Biochemist: The target is a putative toxin-antitoxin system toxin component of the PIN family.

Target sequence: MGKKRVVLDTNILISSMAWKGNPAKILEKVINRNIELFISPEQFKELERVLEYPKFNFSEEQKTRVKNLILKIAKVVYPMKKVDVIKDDSDDNMILECALSGNVDYIVTGDHHLLNLKEFKSIKIVTASEFLE

Starting minibinder: MKTIKELLKEINKLSVLTDEGLEKIAKLAAQIVREKDPKAAKAIENIFVKKGQSDKELKKMFDKFVEAVKDVGDDSATIKFYFVIFRATLANQ

Computed backbone of the complex, before any changes:
Amino acid sequence: MGKKRVVLDTNILISSMAWKGNPAKILEKVINRNIELFISPEQFKELERVLEYPKFNFSEEQKTRVKNLILKIAKVVYPMKKVDVIKDDSDDNMILECALSGNVDYIVTGDHHLLNLKEFKSIKIVTASEFLE
Amino acid sequence: MKTIKELLKEINKLSVLTDEGLEKIAKLAAQIVREKDPKAAKAIENIFVKKGQSDKELKKMFDKFVEAVKDVGDDSATIKFYFVIFRATLANQ
Repeated sequence: MGKKRVVLDTNILISSMAWKGNPAKILEKVINRNIELFISPEQFKELERVLEYPKFNFSEEQKTRVKNLILKIAKVVYPMKKVDVIKDDSDDNMILECALSGNVDYIVTGDHHLLNLKEFKSIKIVTASEFLE
Repeated sequence: MKTIKELLKEINKLSVLTDEGLEKIAKLAAQIVREKDPKAAKAIENIFVKKGQSDKELKKMFDKFVEAVKDVGDDSATIKFYFVIFRATLANQ
């Protein structure tokens, strides 16, 4: 049986590194090679923007370490098709594009716009708590 | 006396989610580095005790570990030690 293939939305991804909790448990499974994590260049640009949010209070060195860690643990995919399923939310559509390109099993997110879809082209959309069940 | 390969297997069994796990990973990483750079190994062993570590000091710790394990090629253990470095960086804030 193959490893589960996942996309973590950007907030889940950063929370997994910054705080203890369910996102961190998922990250440890990626580090242990129990699951495979996928990211696109567009999501990586979103990561760079979100790292600037005041609530994280990361120094420039810390932001660089976060980015380097993600590049060490994630597999990079290059989406070829645009998705326009979520109106007025290009960041959510970008997550769907990454997930399609990676042929993933799950999108893990706290975003209710994505969660309301429940499923996208056989990709299950779940919270971190639901993923770990 | 444990080999580098055996020490890396021990690292891979430890959790990065707990302070105990992170401290044990640091101690094992120090053992791996000790033969080639005892000063770097002592710094690694005390990574969560010492305050105000510079980015340059932390980078040196990681680089020494990577050099020590380069012939064995254990990405998972290397990533766990990188996570130890990252958590030490957060503790300095």

Structural biologist: All structures and binding effects here are computed predictions, plausible perhaps, but not measured.

Biochemist: What do p.Ser76Glu and p.Phe86Met do together in the binder's helix 5?

Structural biologist: Predicted affinity falls. Ser76 originally hydrogen-bonds to the backbone of target Ile31, while Phe86 rests against target Met17, Arg65 and Val66. The mutant cannot be placed reliably, and neither mutation can be blamed alone. The starting design remains the current lead.

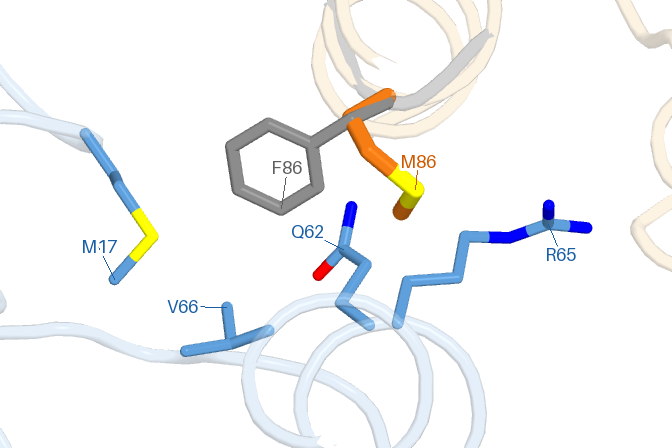
Mutation p.Phe86Met overlaid on the earlier pose near target Met17, Gln62, Arg65 and Val66, with the old side chain gray, the new orange and target residues blue. In every panel, a dashed line is a polar contact in that particular model; the text follows the consensus of the predictions, so the two can differ.

Biochemist: What about p.Tyr82Glu, in the same helix?

Structural biologist: This mutant is expected to be a far stronger binder and becomes the current lead. Tyrosine lies against target Asn68, Leu69 and Lys72. Glutamate keeps the Leu69 contact and forms salt bridges with target Arg65 and Lys72, so matching their positive charge probably explains the gain.

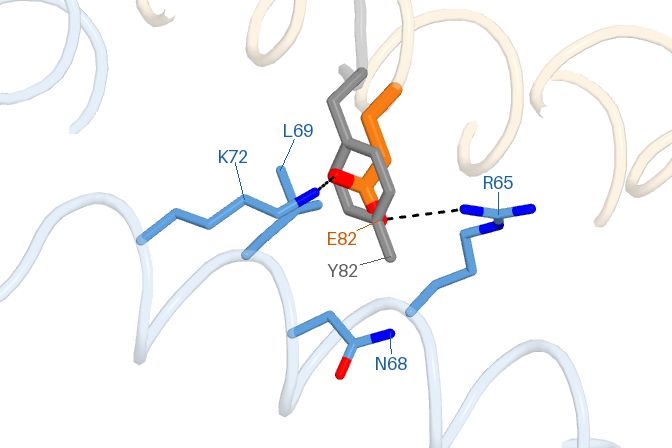
Mutation p.Tyr82Glu beside target Arg65, Asn68, Leu69 and Lys72.

Biochemist: And p.Leu14Arg, in a binder loop?

Structural biologist: Predicted affinity is essentially unchanged, so leucine stays. Both side chains only graze target Glu28, and the added charge makes no salt bridge.

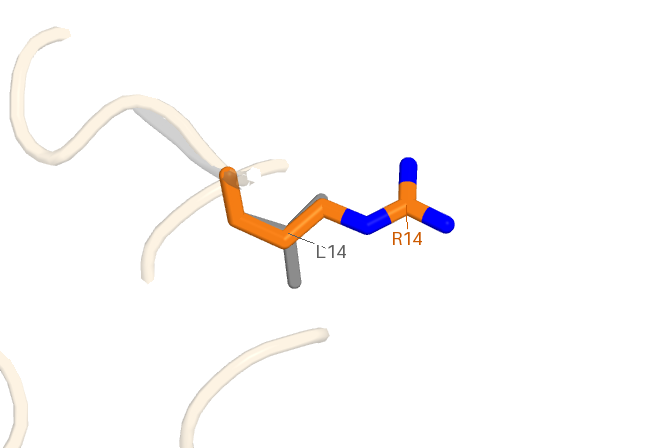
Mutation p.Leu14Arg, with no target residue close enough to draw.

Biochemist: How does p.Leu14Asn compare?

Structural biologist: Again, predicted affinity holds steady and the current lead stands. Asparagine also just brushes target Glu28, suggesting that this position is peripheral.

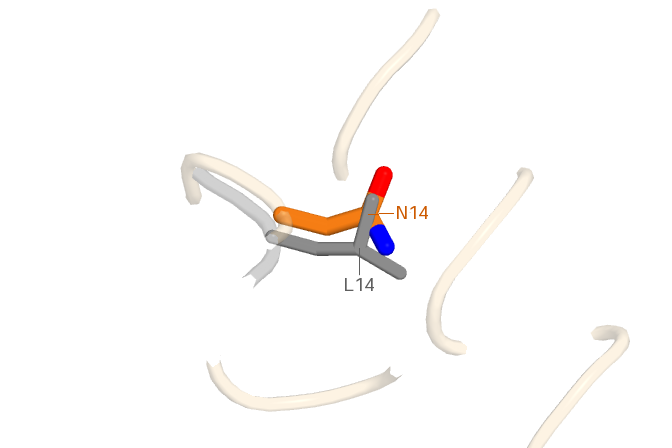
Mutation p.Leu14Asn, with no target residue within drawing range.

Biochemist: What if loop mutation p.Ser15Arg accompanies p.Ile79Phe in helix 5?

Structural biologist: A much weaker binder is expected. Arg15 replaces a hydrogen bond to target Glu28 with a salt bridge, and Phe79 adds target Leu69 to isoleucine's contacts with Ile31, Lys72 and Ile73. However, binder Lys80 loses target Ile31 and Asn32, and binder Val16 no longer nestles against Glu28. The bulkier residues may displace their neighbours.

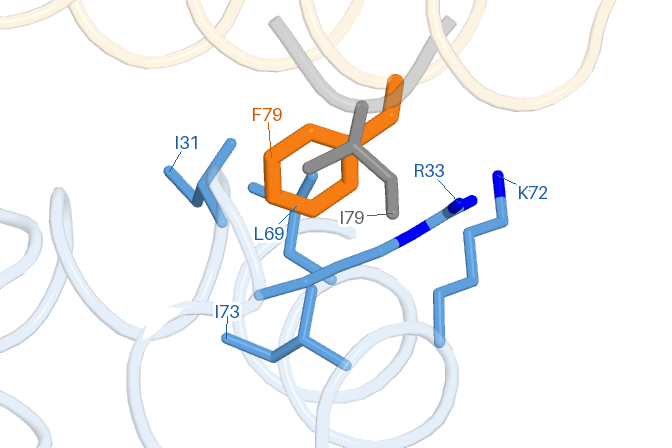
Mutation p.Ile79Phe among target Ile31, Leu69, Lys72 and Ile73.

Biochemist: How about p.Lys59His in helix 4 with p.Lys80Gln in helix 5?

Structural biologist: Predicted affinity drops sharply. His59 hydrogen-bonds to target Glu61 and Arg65, which lysine hardly reaches. But Gln80, though still against target Ile31, loses the hydrogen bond to Asn32, and binder Val16 loses its packing with target Glu28. These losses may outweigh the new bonds.

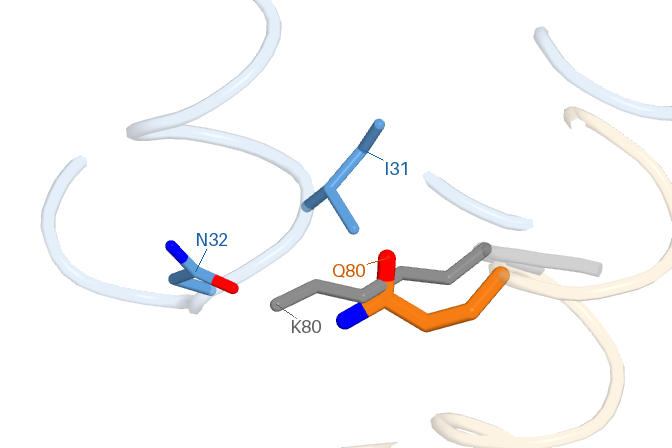
Mutation p.Lys80Gln beside target Ile31 and Asn32.

Biochemist: Back at binder position 82, what does p.Glu82Pro do?

Structural biologist: It is expected to make a far weaker binder. The glutamate bridging target Arg65 and Lys72 is gone, and no dependable binding arrangement emerges. Proline, lacking a backbone amide hydrogen, may also disrupt helix 5.

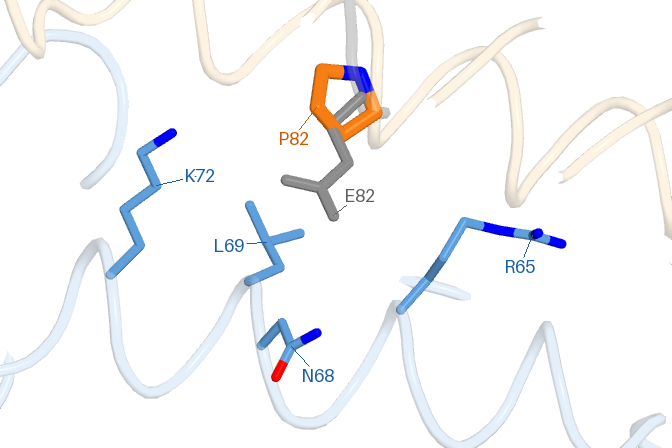
Mutation p.Glu82Pro near target Arg65, Asn68, Leu69 and Lys72.

Biochemist: And p.Asp55Leu in helix 4 with p.Leu90His in helix 5?

Structural biologist: Predicted affinity falls steeply. Leu55 still meets target Glu61 but cannot make aspartate's hydrogen bond to Ser59. His90 gives up leucine's nonpolar contacts with target Ala18 and Phe58 and merely skims Gln62. Either loss could matter.

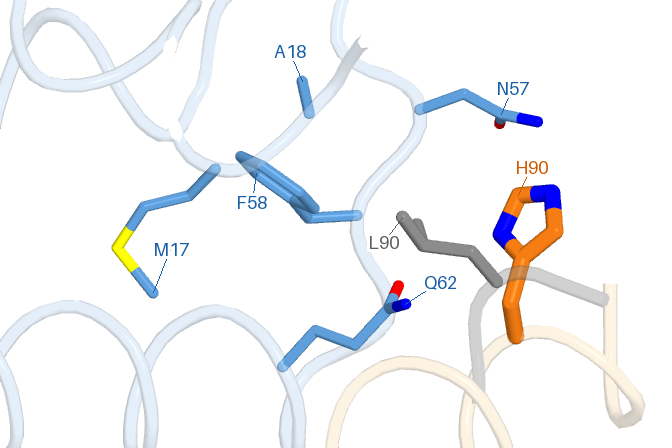
Mutation p.Leu90His near target Ala18, Phe58 and Gln62.

Biochemist: What happens with p.Arg87Leu, in helix 5?

Structural biologist: The mutant is expected to bind much more weakly. Arg87 donates a hydrogen bond to the backbone of target Met17, which leucine's side chain cannot do. That is a plausible cause, although the mutant's placement is too uncertain to describe its contacts.

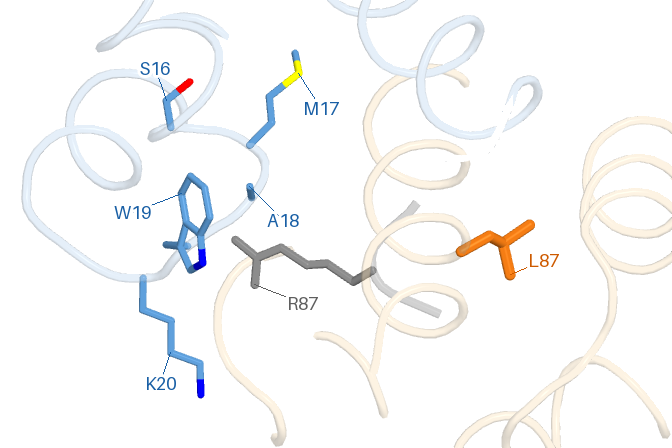
Mutation p.Arg87Leu overlaid on the earlier pose, near target Ser16, Met17 and Ala18.

Biochemist: What about p.Ser76Thr and p.Phe83Ile, along that helix?

Structural biologist: Predicted affinity rises, and both join the current lead. Thr76 only brushes target Ile31, Asn32 and Arg33, whereas serine bonds to the Ile31 backbone. Ile83 contacts target Leu69 in place of phenylalanine's Met17 and Leu27. These contacts do not clearly explain the gain or single out either mutation.

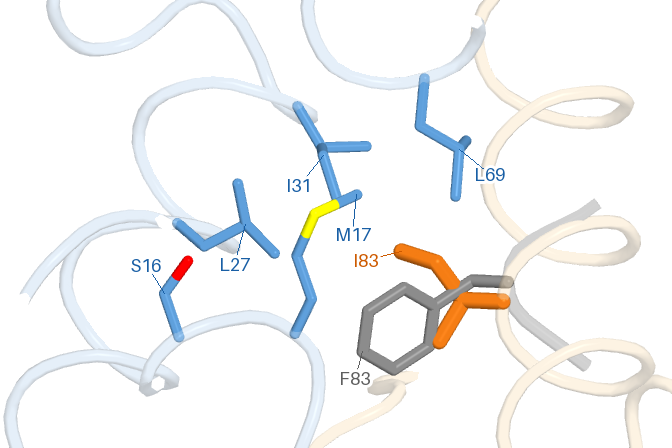
Mutation p.Phe83Ile among target Met17, Leu27, Ile31 and Leu69.

Biochemist: How does p.Phe62Glu fare in helix 4?

Structural biologist: Predicted affinity stays about level, so it is not kept. Phenylalanine scarcely reaches target Arg65, while Glu62 forms a salt bridge with it. Binder Glu82 loses its own bridge to that arginine, so one interaction apparently replaces another.

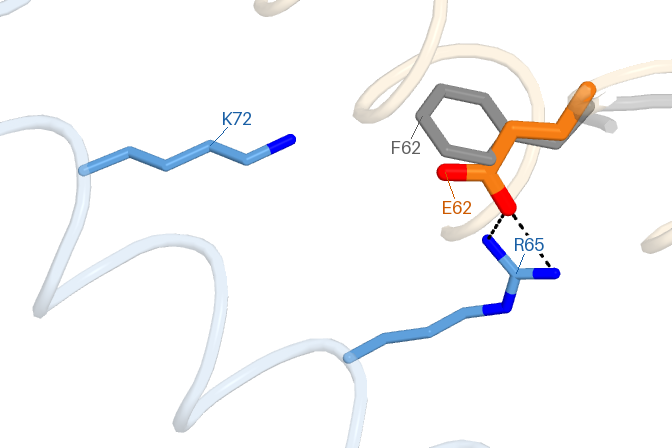
Mutation p.Phe62Glu beside target Arg65 and Lys72.

Biochemist: And p.Glu82Leu?

Structural biologist: A far weaker binder is predicted. Leucine retains the contact with target Leu69 but loses both salt bridges, and binder Thr89 loses its backbone hydrogen bond to target Gln62. Since leucine suits helices, the missing charge is the likelier cause.

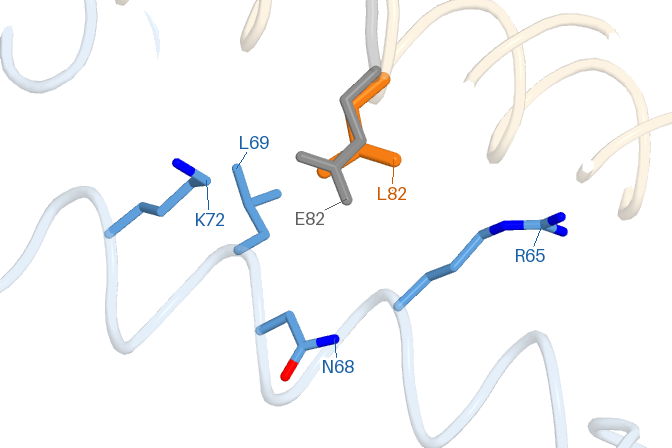
Mutation p.Glu82Leu facing target Arg65, Leu69 and Lys72.

Biochemist: What comes of pairing p.Asp55Asn and p.Phe62Tyr in helix 4?

Structural biologist: Predicted affinity declines. Tyr62 gains a hydrogen bond to target Lys72, but Asn55 lacks the one to target Ser59, and binder Glu82 loses its packing against target Arg65. The two mutations' effects cannot be separated.

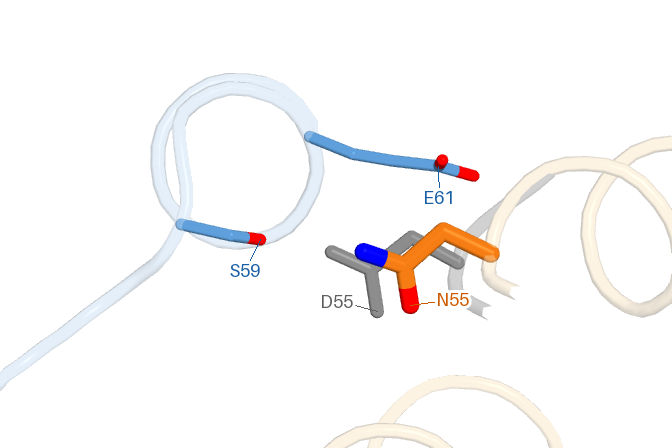
Mutation p.Asp55Asn beside target Ser59 and Glu61.

Biochemist: And p.Asp55Lys alone?

Structural biologist: It is expected to be a weaker binder. Lysine touches target Glu61 without forming a salt bridge, and the bond to target Ser59 disappears. All three replacements of Asp55 lose that bond, which suggests it matters.

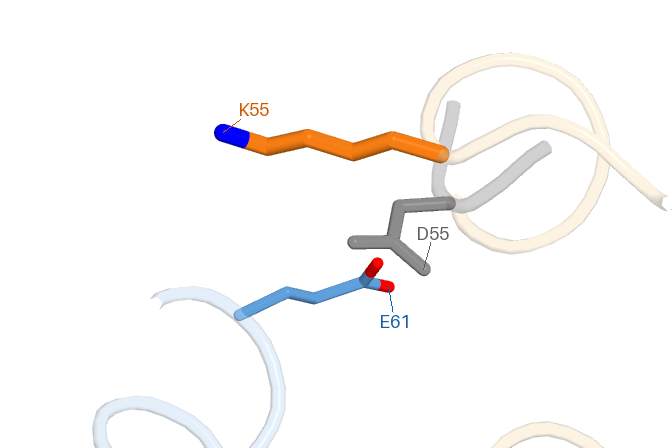
Mutation p.Asp55Lys near target Glu61, with the old binder overlaid on the new pose.

Biochemist: What about p.Leu17Lys in the loop with p.Asp75Ser in helix 5?

Structural biologist: The pair lowers predicted affinity. Leu17 lies across target Ala24, Lys25 and Glu28; lysine gains a salt bridge to Glu28 but loses Ala24. Binder position 75 hardly meets target Arg33 either way, so the lost nonpolar contact may be responsible.

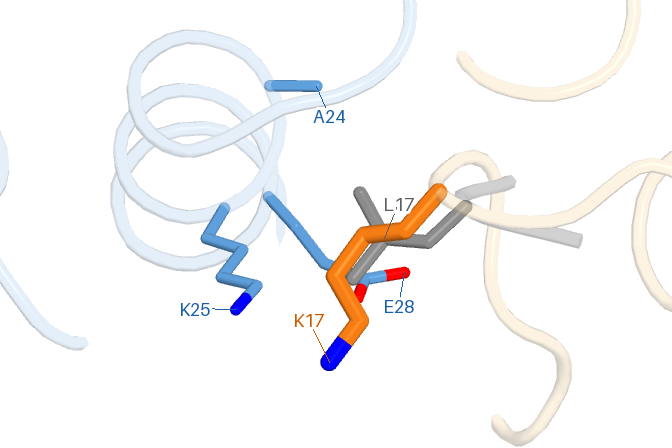
Mutation p.Leu17Lys against target Ala24, Lys25 and Glu28.

Biochemist: How do p.Val16Ile in the loop and p.Thr89Ser in helix 5 fare?

Structural biologist: A stronger binder is expected, and this mutant becomes the current lead. Ile16 keeps its backbone hydrogen bond to target Glu28 and adds packing against Leu27 and Glu28. Ser89 preserves threonine's bonds to target Gln62, while binder Arg87 gains contacts with target Ala18 and the Ser16 backbone. The fit may be closer, though neither mutation earns sole credit.

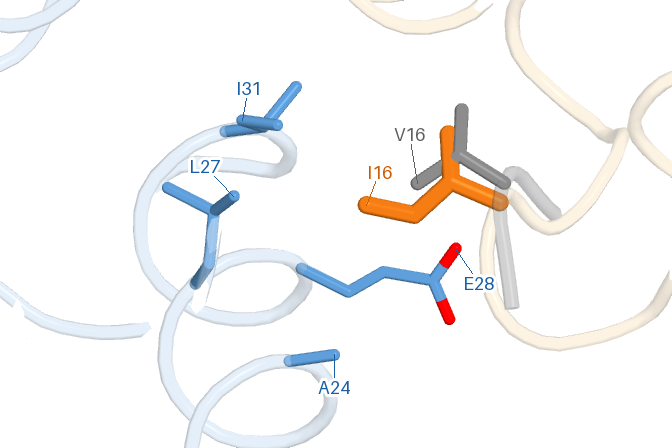
Mutation p.Val16Ile near target Ala24, Leu27, Glu28 and Ile31.

Biochemist: And p.Thr76Trp with p.Ile79Phe, in helix 5?

Structural biologist: Predicted affinity falls a long way. In the current lead, Thr76 bonds to the backbone of target Ile31, and Ile79 sits against target Ile31, Lys72 and Ile73. Neither aromatic replacement holds a consistent contact. The binder shifts, and its Ser15 and Ile16 lose their bonds to target Glu28, perhaps because the rings are too bulky.

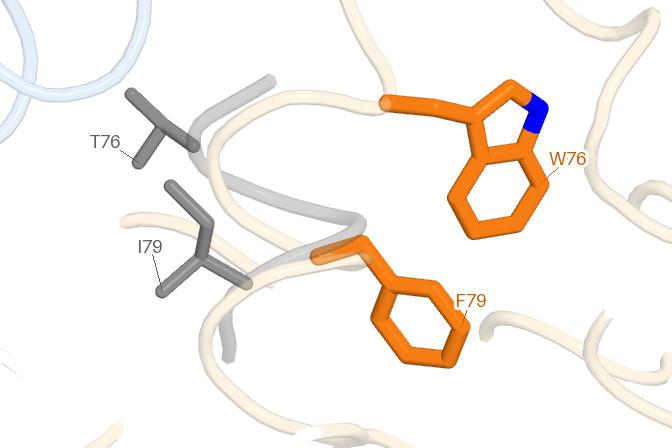
Mutations p.Ile79Phe and p.Thr76Trp, with the old binder overlaid on the new pose and no target residue close enough to draw.

Biochemist: Which design comes out best overall?

Structural biologist: The one carrying p.Val16Ile, p.Ser76Thr, p.Tyr82Glu, p.Phe83Ile and p.Thr89Ser. It is expected to be a far stronger binder than the start, and its interface is modelled with confidence.

Final sequence: MKTIKELLKEINKLSILTDEGLEKIAKLAAQIVREKDPKAAKAIENIFVKKGQSDKELKKMFDKFVEAVKDVGDDTATIKFEIVIFRASLANQ

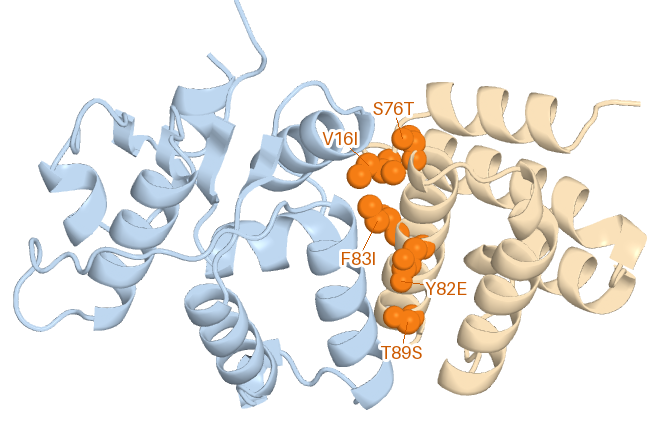
The whole final complex, with the target pale blue, the binder pale orange and side chains that differ from the start as orange spheres.

Biochemist: So what does this target want from a binder?

Structural biologist: The predictions favor an interface built on helix 5, most clearly with glutamate at 82 between target Arg65 and Lys72, and arginine at 87 bonding to the backbone of target Ser16 and Met17. Around these, binder Ile79, Ile83, Phe86 and Leu90 cover nonpolar surface that includes target Ile31, Leu69, Met17 and Phe58.

They also favor small hydroxyl-bearing residues at binder positions 76 and 89, lysine at 80 for target Asn32, and aspartate at 55 for target Ser59. In the binder's loop, Ser15 bonds to target Glu28, while aliphatic Ile16 and Leu17 lie along that residue's helix. Many of these preferences come from paired mutations and are less certain.

The predictions argue against removing the charge at 82 or 87, replacing Asp55, or putting bulky aromatics at 76 and 79. An extra salt bridge or hydrogen bond brings no expected benefit in these mutants when established contacts are lost along with it.